# A nanobody against a putative acetyltransferase

The target was a putative acetyltransferase from Eubacteriales.

Target sequence: MEFRYEAERIYLTDDHGRMAAEITFHQRSDRAMSIDHTYVSPELQGRGVAADLVKAAADRFRARGLKAVPVCSYAVKWFAQHPEEQDLLKNPSV

Starting nanobody, numbered sequentially along the chain: QVQLVESGGGLVQAGGSLRLSCAASGFTNPILLMAWYRQAPGKEREWVAAIIISNGETKYADSVKGRFTISRDNAKNTVYLQMNSLKPEDTAVYYCYVYTDRVYWGQGTQVTVSA

This is the structural model for those sequences.
Amino acid sequence: MEFRYEAERIYLTDDHGRMAAEITFHQRSDRAMSIDHTYVSPELQGRGVAADLVKAAADRFRARGLKAVPVCSYAVKWFAQHPEEQDLLKNPSV
Amino acid sequence: QVQLVESGGGLVQAGGSLRLSCAASGFTNPILLMAWYRQAPGKEREWVAAIIISNGETKYADSVKGRFTISRDNAKNTVYLQMNSLKPEDTAVYYCYVYTDRVYWGQGTQVTVSA
Repeated sequence: MEFRYEAERIYLTDDHGRMAAEITFHQRSDRAMSIDHTYVSPELQGRGVAADLVKAAADRFRARGLKAVPVCSYAVKWFAQHPEEQDLLKNPSV
Repeated sequence: QVQLVESGGGLVQAGGSLRLSCAASGFTNPILLMAWYRQAPGKEREWVAAIIISNGETKYADSVKGRFTISRDNAKNTVYLQMNSLKPEDTAVYYCYVYTDRVYWGQGTQVTVSA
């Protein structure tokens, strides 16, 4: 399966063309992307799809020079388990 | 109120050792990761080492693997960085870093390694 990319989400469809997994995000005014929601259908759970979605979003933000703010609980945990990706997180304003 | 207090920095000759400490207090949300970063003069801040709180796994930047060890005292909520075989290139301000659902930085402690 290959990811499909839109301005505010990355998603997968199943063999019937139905949305089966997604990560959604929106751009904040401070050049950071808020990672708002992840969903993986029951049929795809346990296969690492949510982690792949967060990684794909992170790679896209990095390529565009944007930082990330993980709001969705899955994304919060993903960054906690990937210290090498912590540089993508938005620093608090000083 | 959140506080991160670093200690243990100083001047040491190349080949020597130092142990940094960071005492974390005042957190109301669970700490998910504790780490050390460093910033040399004129350079960008870079990641050095991290400990993942959920499973105790440690990870290191390539430049310090085999020489530095991160550890944590769960009872004291304190993270340590044992730095052995120090090189002049390790000279930097070292920052304690804590991640919950957002990031927190310590004030930094200077480490200077003389040739």

All structures and effects on binding described here were computed predictions, and none was measured.

## The CDRs against the target's helices and loop

The first variant combined I52L in CDR2 with V103S in CDR3 and ranked far worse than its parent, the starting design. Binder Ile52 had packed against target Gln81 and Pro83, and binder Val103 against Leu89 and Pro92 in a target loop. The variant could not be placed reliably. Leucine branches differently from isoleucine and serine offers little nonpolar surface, so either may have weakened the fit.

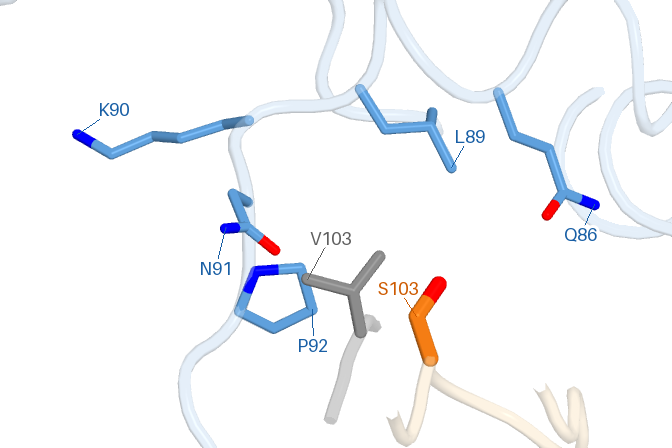
V103S near target Leu89, Asn91 and Pro92, with the old side chain gray, the new one orange and target residues blue. Throughout, dashed lines are the polar contacts of just the one model drawn; a bond that most other predictions lack is treated as absent in the text.

L33M in CDR1, K59I in CDR2 and Y99A in CDR3 together ranked far worse, with no dependable pose. Binder Leu33 had touched target Ala80 and Pro83. Binder Lys59 had hydrogen-bonded to the target's Gln81 backbone and formed a salt bridge with Glu84, and isoleucine can do neither. Binder Tyr99 had bonded to the target's Val76 backbone while covering Phe79, Ala80, Gln86 and Leu89, a patch too broad for alanine.

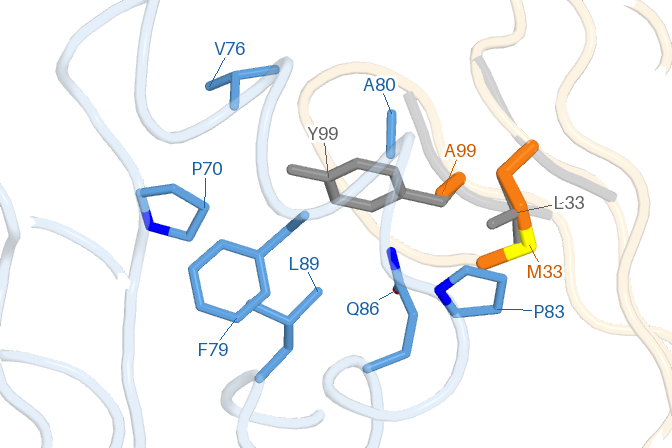
Y99A and L33M laid onto the parent's pose, near target Val76, Phe79, Ala80 and Pro83.

With Y97L and D101N, both in CDR3, the design ranked better and became the parent. Binder Leu97 still packed on target Gln86, though without tyrosine's hydrogen bond, and binder Asn101 stayed against target Val76. The binder's framework Tyr37 gained hydrogen bonds to the backbone of target Pro83 and Gln86, while its Trp105 lost one to target Asn91. The smaller leucine may have let this helix settle closer to the framework, but neither edit was tested alone.

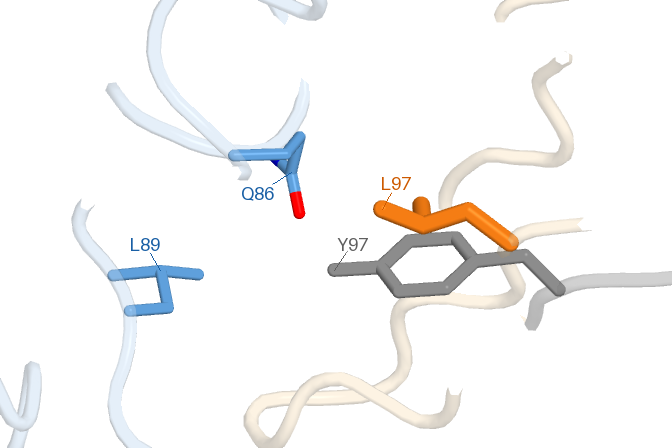
Y97L beside target Gln86 and Leu89.

Pairing K59Q with Y99F gave a far worse ranking and no reliable placement. Glutamine is shorter than lysine and uncharged, and may have failed to hold the target's Gln81 backbone. Phenylalanine retained the ring of binder Tyr99 but lacked the hydroxyl for bonding to target Val76. This variant alone could not separate the two changes.

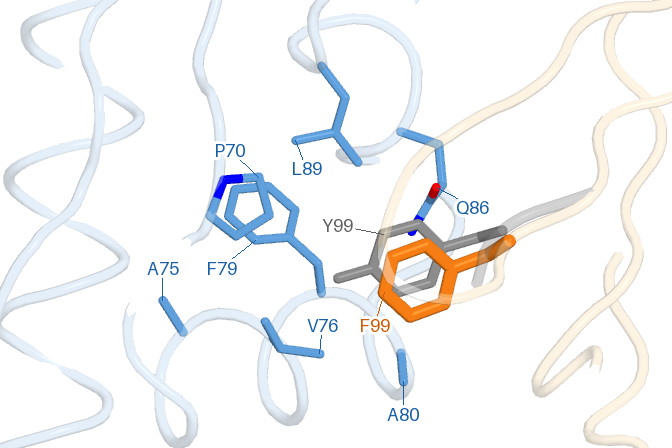
Y99F laid onto the parent's pose, among target Val76, Phe79, Ala80 and Leu89.

## CDR3 and its neighbors around target Gln86

The variant carrying L97Y and V103G ranked worse. Restoring binder Tyr97 restored its hydrogen bond to target Gln86, so that bond was not enough for a better ranking. Binder Gly103 gave up valine's packing on target Leu89 and only grazed Asn91 and Pro92. Binder Tyr37 also lost its bonds to the backbone of target Gln86 and Asp87.

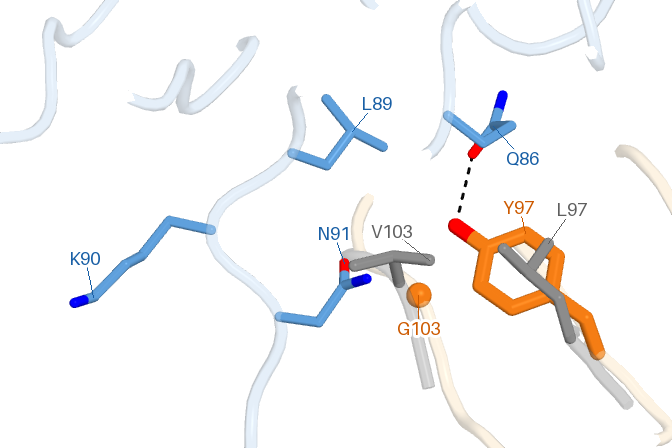
V103G and L97Y near target Gln86, Leu89 and Asn91.

L97P with V103L ranked far worse, and the complex had no trustworthy pose. Binder Leu97, which had packed on target Gln86, lay in the strand entering CDR3, where proline would remove a backbone hydrogen-bond donor and could distort the loop's base. A longer side chain at binder position 103 might also have crowded target Leu89 and Asn91.

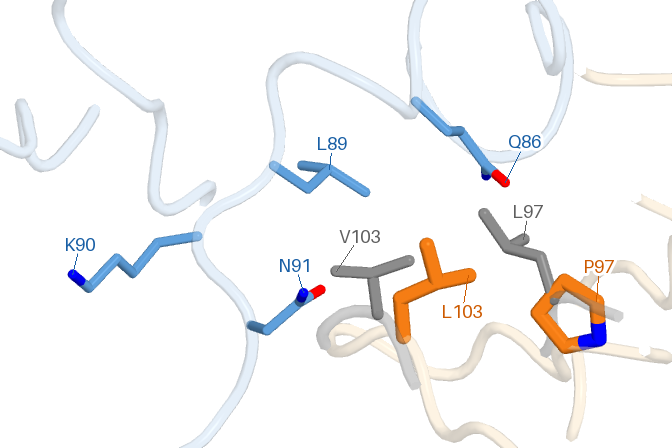
V103L and L97P near target Gln86, Leu89 and Asn91.

A far worse ranking followed K59L and Y99R, again without a convincing placement. Leucine could not reproduce binder Lys59's hydrogen bond to target Gln81. Arginine replaced binder Tyr99's ring with a flexible, charged group, probably a poor match for the largely nonpolar patch around target Phe79 and Leu89.

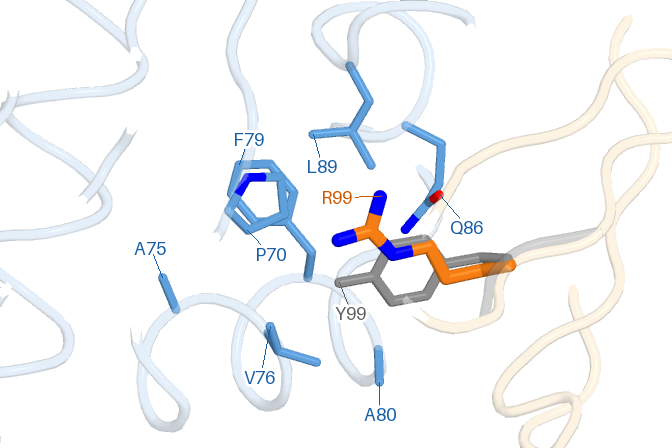
Y99R laid onto the parent's pose, facing target Val76, Phe79, Ala80 and Leu89.

Y99F combined with V103G ranked about the same, and the parent was kept. Binder Phe99 lost the hydrogen bond but packed on target Val76, Phe79, Ala80, Gln86 and Leu89, suggesting that the ring mattered more than the hydroxyl. Binder Gly103 made only glancing contact, and binder Tyr37 again lost its bonds to target Gln86 and Asp87, this time at no evident cost. By inference, K59Q and L97Y were the likelier liabilities when these edits had appeared earlier.

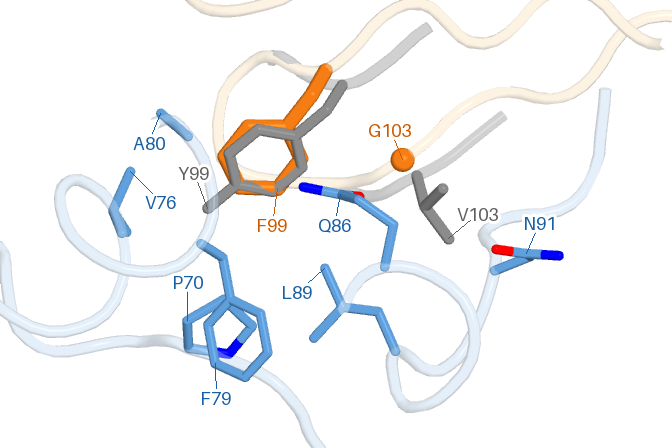
Y99F and V103G near target Val76, Phe79, Leu89 and Asn91.

The edits L32H in CDR1 and Y99S and V103I in CDR3 ranked far worse. Binder His32 made no lasting contact where leucine had packed on target Ala80. Binder Ser99 hydrogen-bonded to target Gln86 but left the ring's packing unreplaced, and binder Asn101 lost target Val76. Binder Ile103 added contact with target Gln86, which apparently could not offset so much lost nonpolar surface.

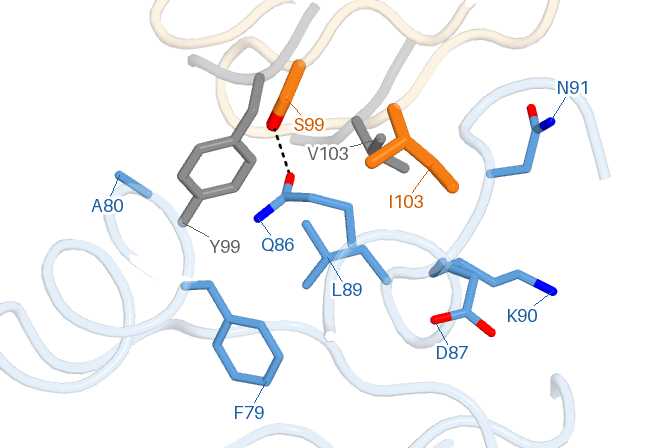
V103I and Y99S near target Phe79, Gln86, Leu89 and Asn91.

## The edges of the interface, from target Ala80 to Pro92

L33M, I52F and the CDR3 edit R102Y produced a variant that ranked worse. Binder Met33 kept leucine's contacts with target Pro83 and Gln86, and binder Phe52 reached target Ala80 as well as Gln81. Binder Tyr102 extended arginine's contact with target Pro92 to Val69 and Lys90. New hydrogen bonds formed to the backbone of target Pro70 and Lys90, while binder Tyr37 lost its packing on target Asp87. These mostly added contacts did not explain the decline.

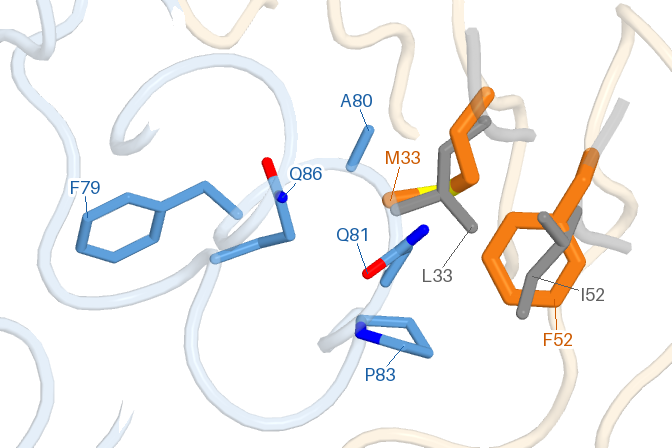
L33M and I52F near target Ala80, Gln81, Pro83 and Gln86.

The ranking was essentially unchanged by R102F and Y104M in CDR3, so neither was kept. Binder Phe102 packed on target Pro92 as arginine had, whereas binder Met104 lost tyrosine's steady contact with that proline. Binder Leu33 regained target Ala80. This edge seemed tolerant, needing neither a positive charge at binder position 102 nor a ring at 104.

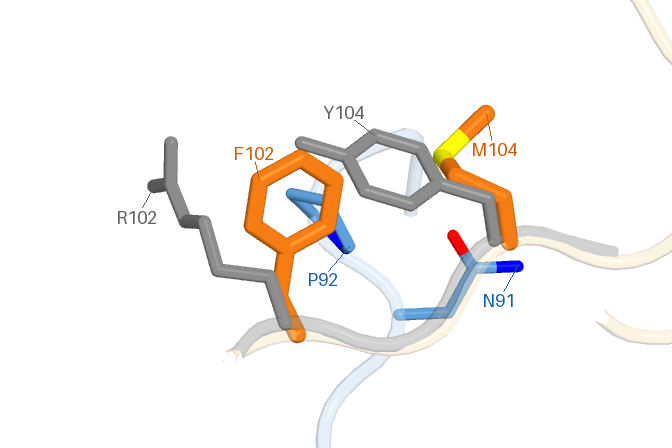
R102F and Y104M beside target Asn91 and Pro92.

When L97Y was joined by R102E, the variant ranked far worse. Binder Tyr97 again bonded to target Gln86, while binder Tyr37 lost its bonds to the backbone of target Pro83 and Gln86. Binder Glu102 no longer held target Pro92, perhaps because a short, acidic side chain covers a proline ring poorly. Both edits were plausible contributors.

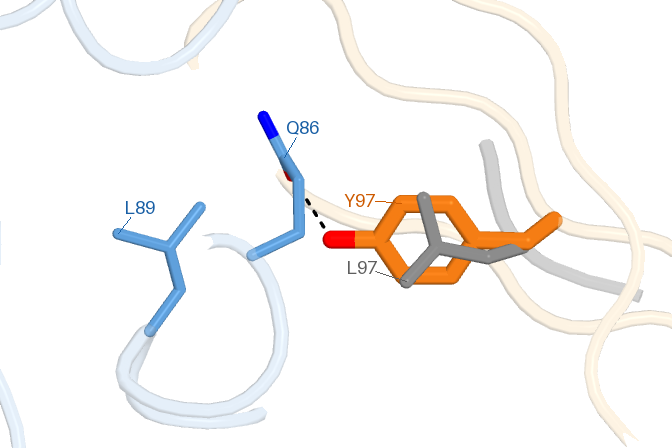
L97Y beside target Gln86 and Leu89.

L32G and L97F ranked far worse together, leaving the pose uncertain. Glycine removed the binder side chain that had rested on target Ala80 and may have loosened CDR1. Phenylalanine put a bulky ring back at binder position 97, next to target Gln86, without tyrosine's ability to hydrogen-bond.

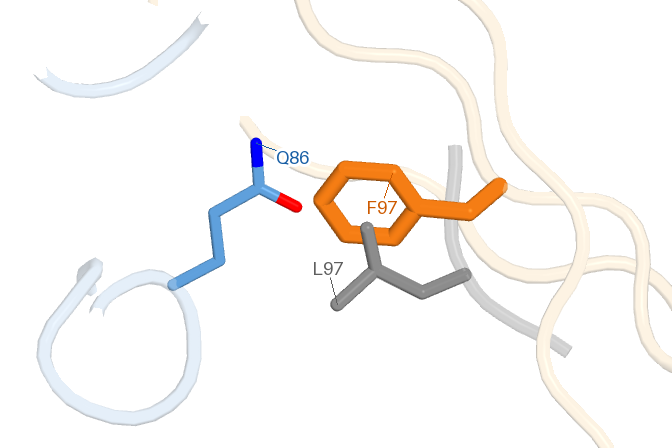
L97F beside target Gln86.

A variant with K59Y, N101W and R102N also ranked far worse and could not be positioned with confidence. It removed binder Lys59's amine from the target's Gln81 backbone, introduced a large indole where asparagine had touched target Val76, and shortened the side chain facing target Pro92. Any of these could have been responsible.

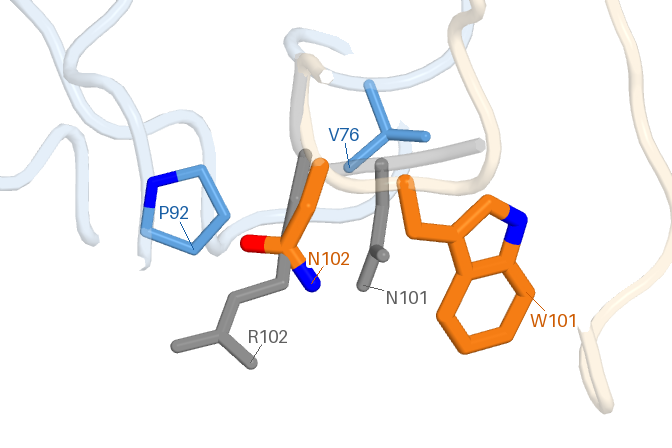
N101W and R102N laid onto the parent's pose, near target Val76 and Pro92.

L32I in CDR1 and A50V in CDR2 ranked far worse, with no credible pose. Binder Leu32 had packed on target Ala80, and binder Ala50 on target Pro83. Both replacements stayed nonpolar but branched close to the backbone. Shape was therefore the likely problem, perhaps because valine left too little room for the proline.

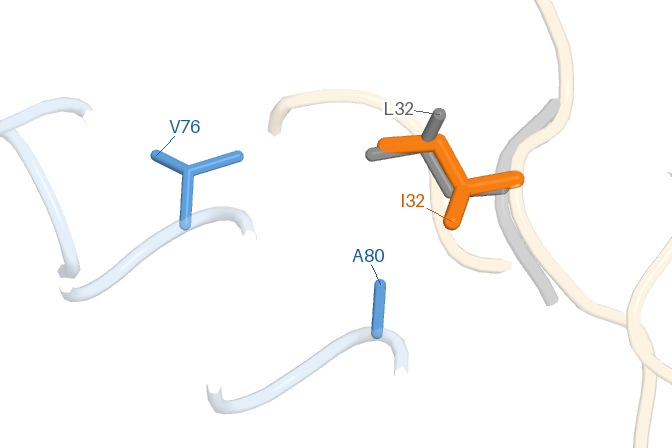
L32I laid onto the parent's pose, near target Val76 and Ala80.

## CDR3 between target Val76 and Pro92

S54D in CDR2, with N101D and R102K in CDR3, ranked better, and all three were carried forward. Binder Asp54 only brushed target Gln81, as serine had. Binder Asp101 still packed on target Val76, and binder Lys102 on target Pro92. The unchanged contacts did not account for the gain. The return to aspartate did hint that Y97L had mattered more than D101N in the earlier improvement.

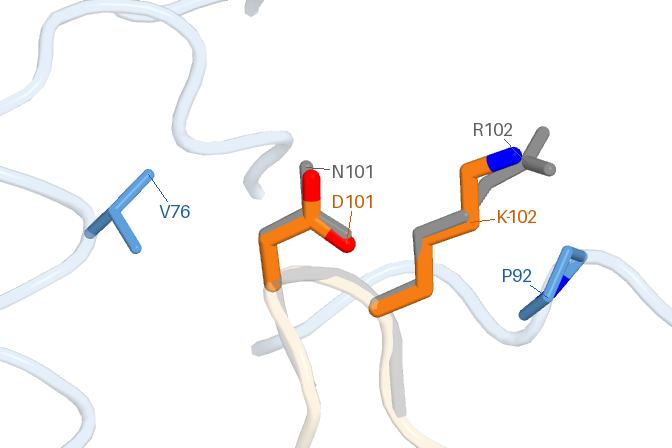
N101D and R102K near target Val76 and Pro92.

D101G and V103P gave a variant that ranked better and became the new parent. Binder Gly101 traded aspartate's packing on target Val76 for faint contact with Pro70 and Val76. Binder Pro103 packed on target Leu89, Lys90 and Pro92, where valine had reached only Leu89. Binder Trp105 lost its packing on target Asp87 but regained its hydrogen bond to Asn91. Glycine may have eased the CDR3 turn while proline held it against the target's loop, though their effects were not separated.

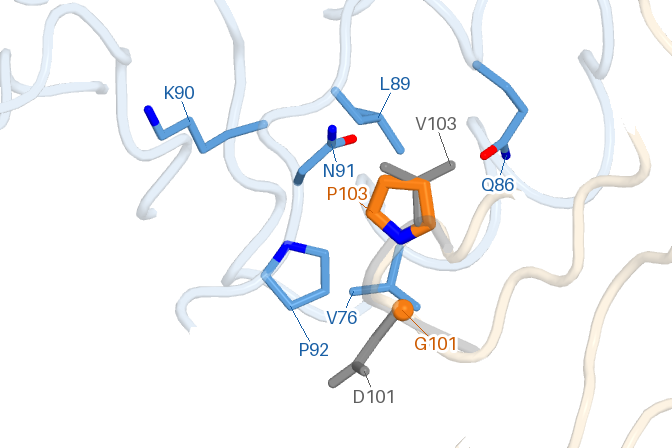
V103P and D101G near target Val76, Leu89, Lys90 and Pro92.

With I52T and Y99G, the design ranked far worse and lacked a reliable pose. Threonine offered less nonpolar surface than binder Ile52 had placed on target Gln81. Glycine removed binder Tyr99's whole side chain from the patch around target Phe79, in keeping with the other poorly ranked variants that lacked this ring.

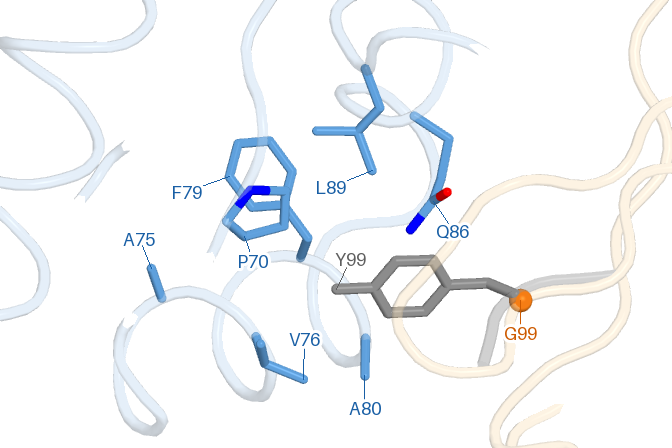
Y99G laid onto the parent's pose, facing target Val76, Phe79, Ala80 and Leu89.

## The interface as a whole

The best design carried S54D, Y97L, D101G, R102K and V103P. It ranked far better than the start, and its interface was predicted with confidence.

Final sequence: QVQLVESGGGLVQAGGSLRLSCAASGFTNPILLMAWYRQAPGKEREWVAAIIIDNGETKYADSVKGRFTISRDNAKNTVYLQMNSLKPEDTAVYYCLVYTGKPYWGQGTQVTVSA

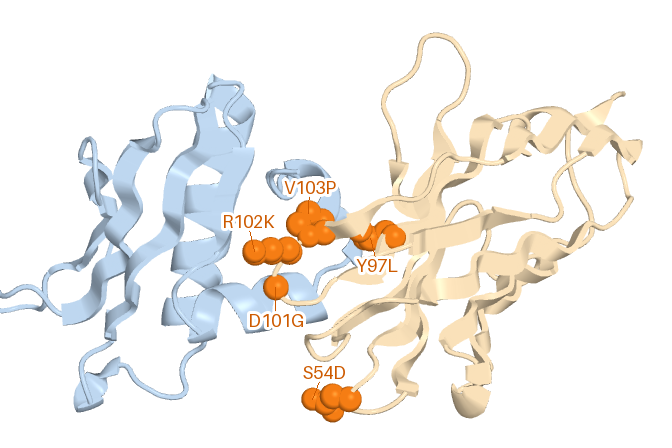
The final complex, with the target pale blue, the binder pale orange and side chains that differ from the start as orange spheres.

The predictions favored an aromatic ring at binder position 99, covering target Val76, Phe79, Ala80, Gln86 and Leu89. Phenylalanine appeared able to replace tyrosine, whereas every variant with a small or charged residue there ranked far worse. They also favored leucine at binder position 97 against target Gln86, with the binder's Tyr37 bonding to the neighboring target backbone. Variants that put an aromatic residue or proline at 97 all ranked worse.

Around target Ala80, Gln81 and Pro83, the favored binder kept the nonpolar Leu32, Leu33, Trp47, Ala50 and Ile52, with Lys59 donating a hydrogen bond to the Gln81 backbone. Every variant that replaced Lys59 ranked far worse, although each carried other edits too.

Along the target's loop from Leu89 to Pro92, the predictions favored binder Gly101 paired with Pro103, a long or aromatic side chain at 102, and Trp105 bonding to target Asn91. They argued against giving up the ring at 99, adding bulk beside target Gln86 or Pro83, and assuming that an extra contact or hydrogen bond would by itself improve a design.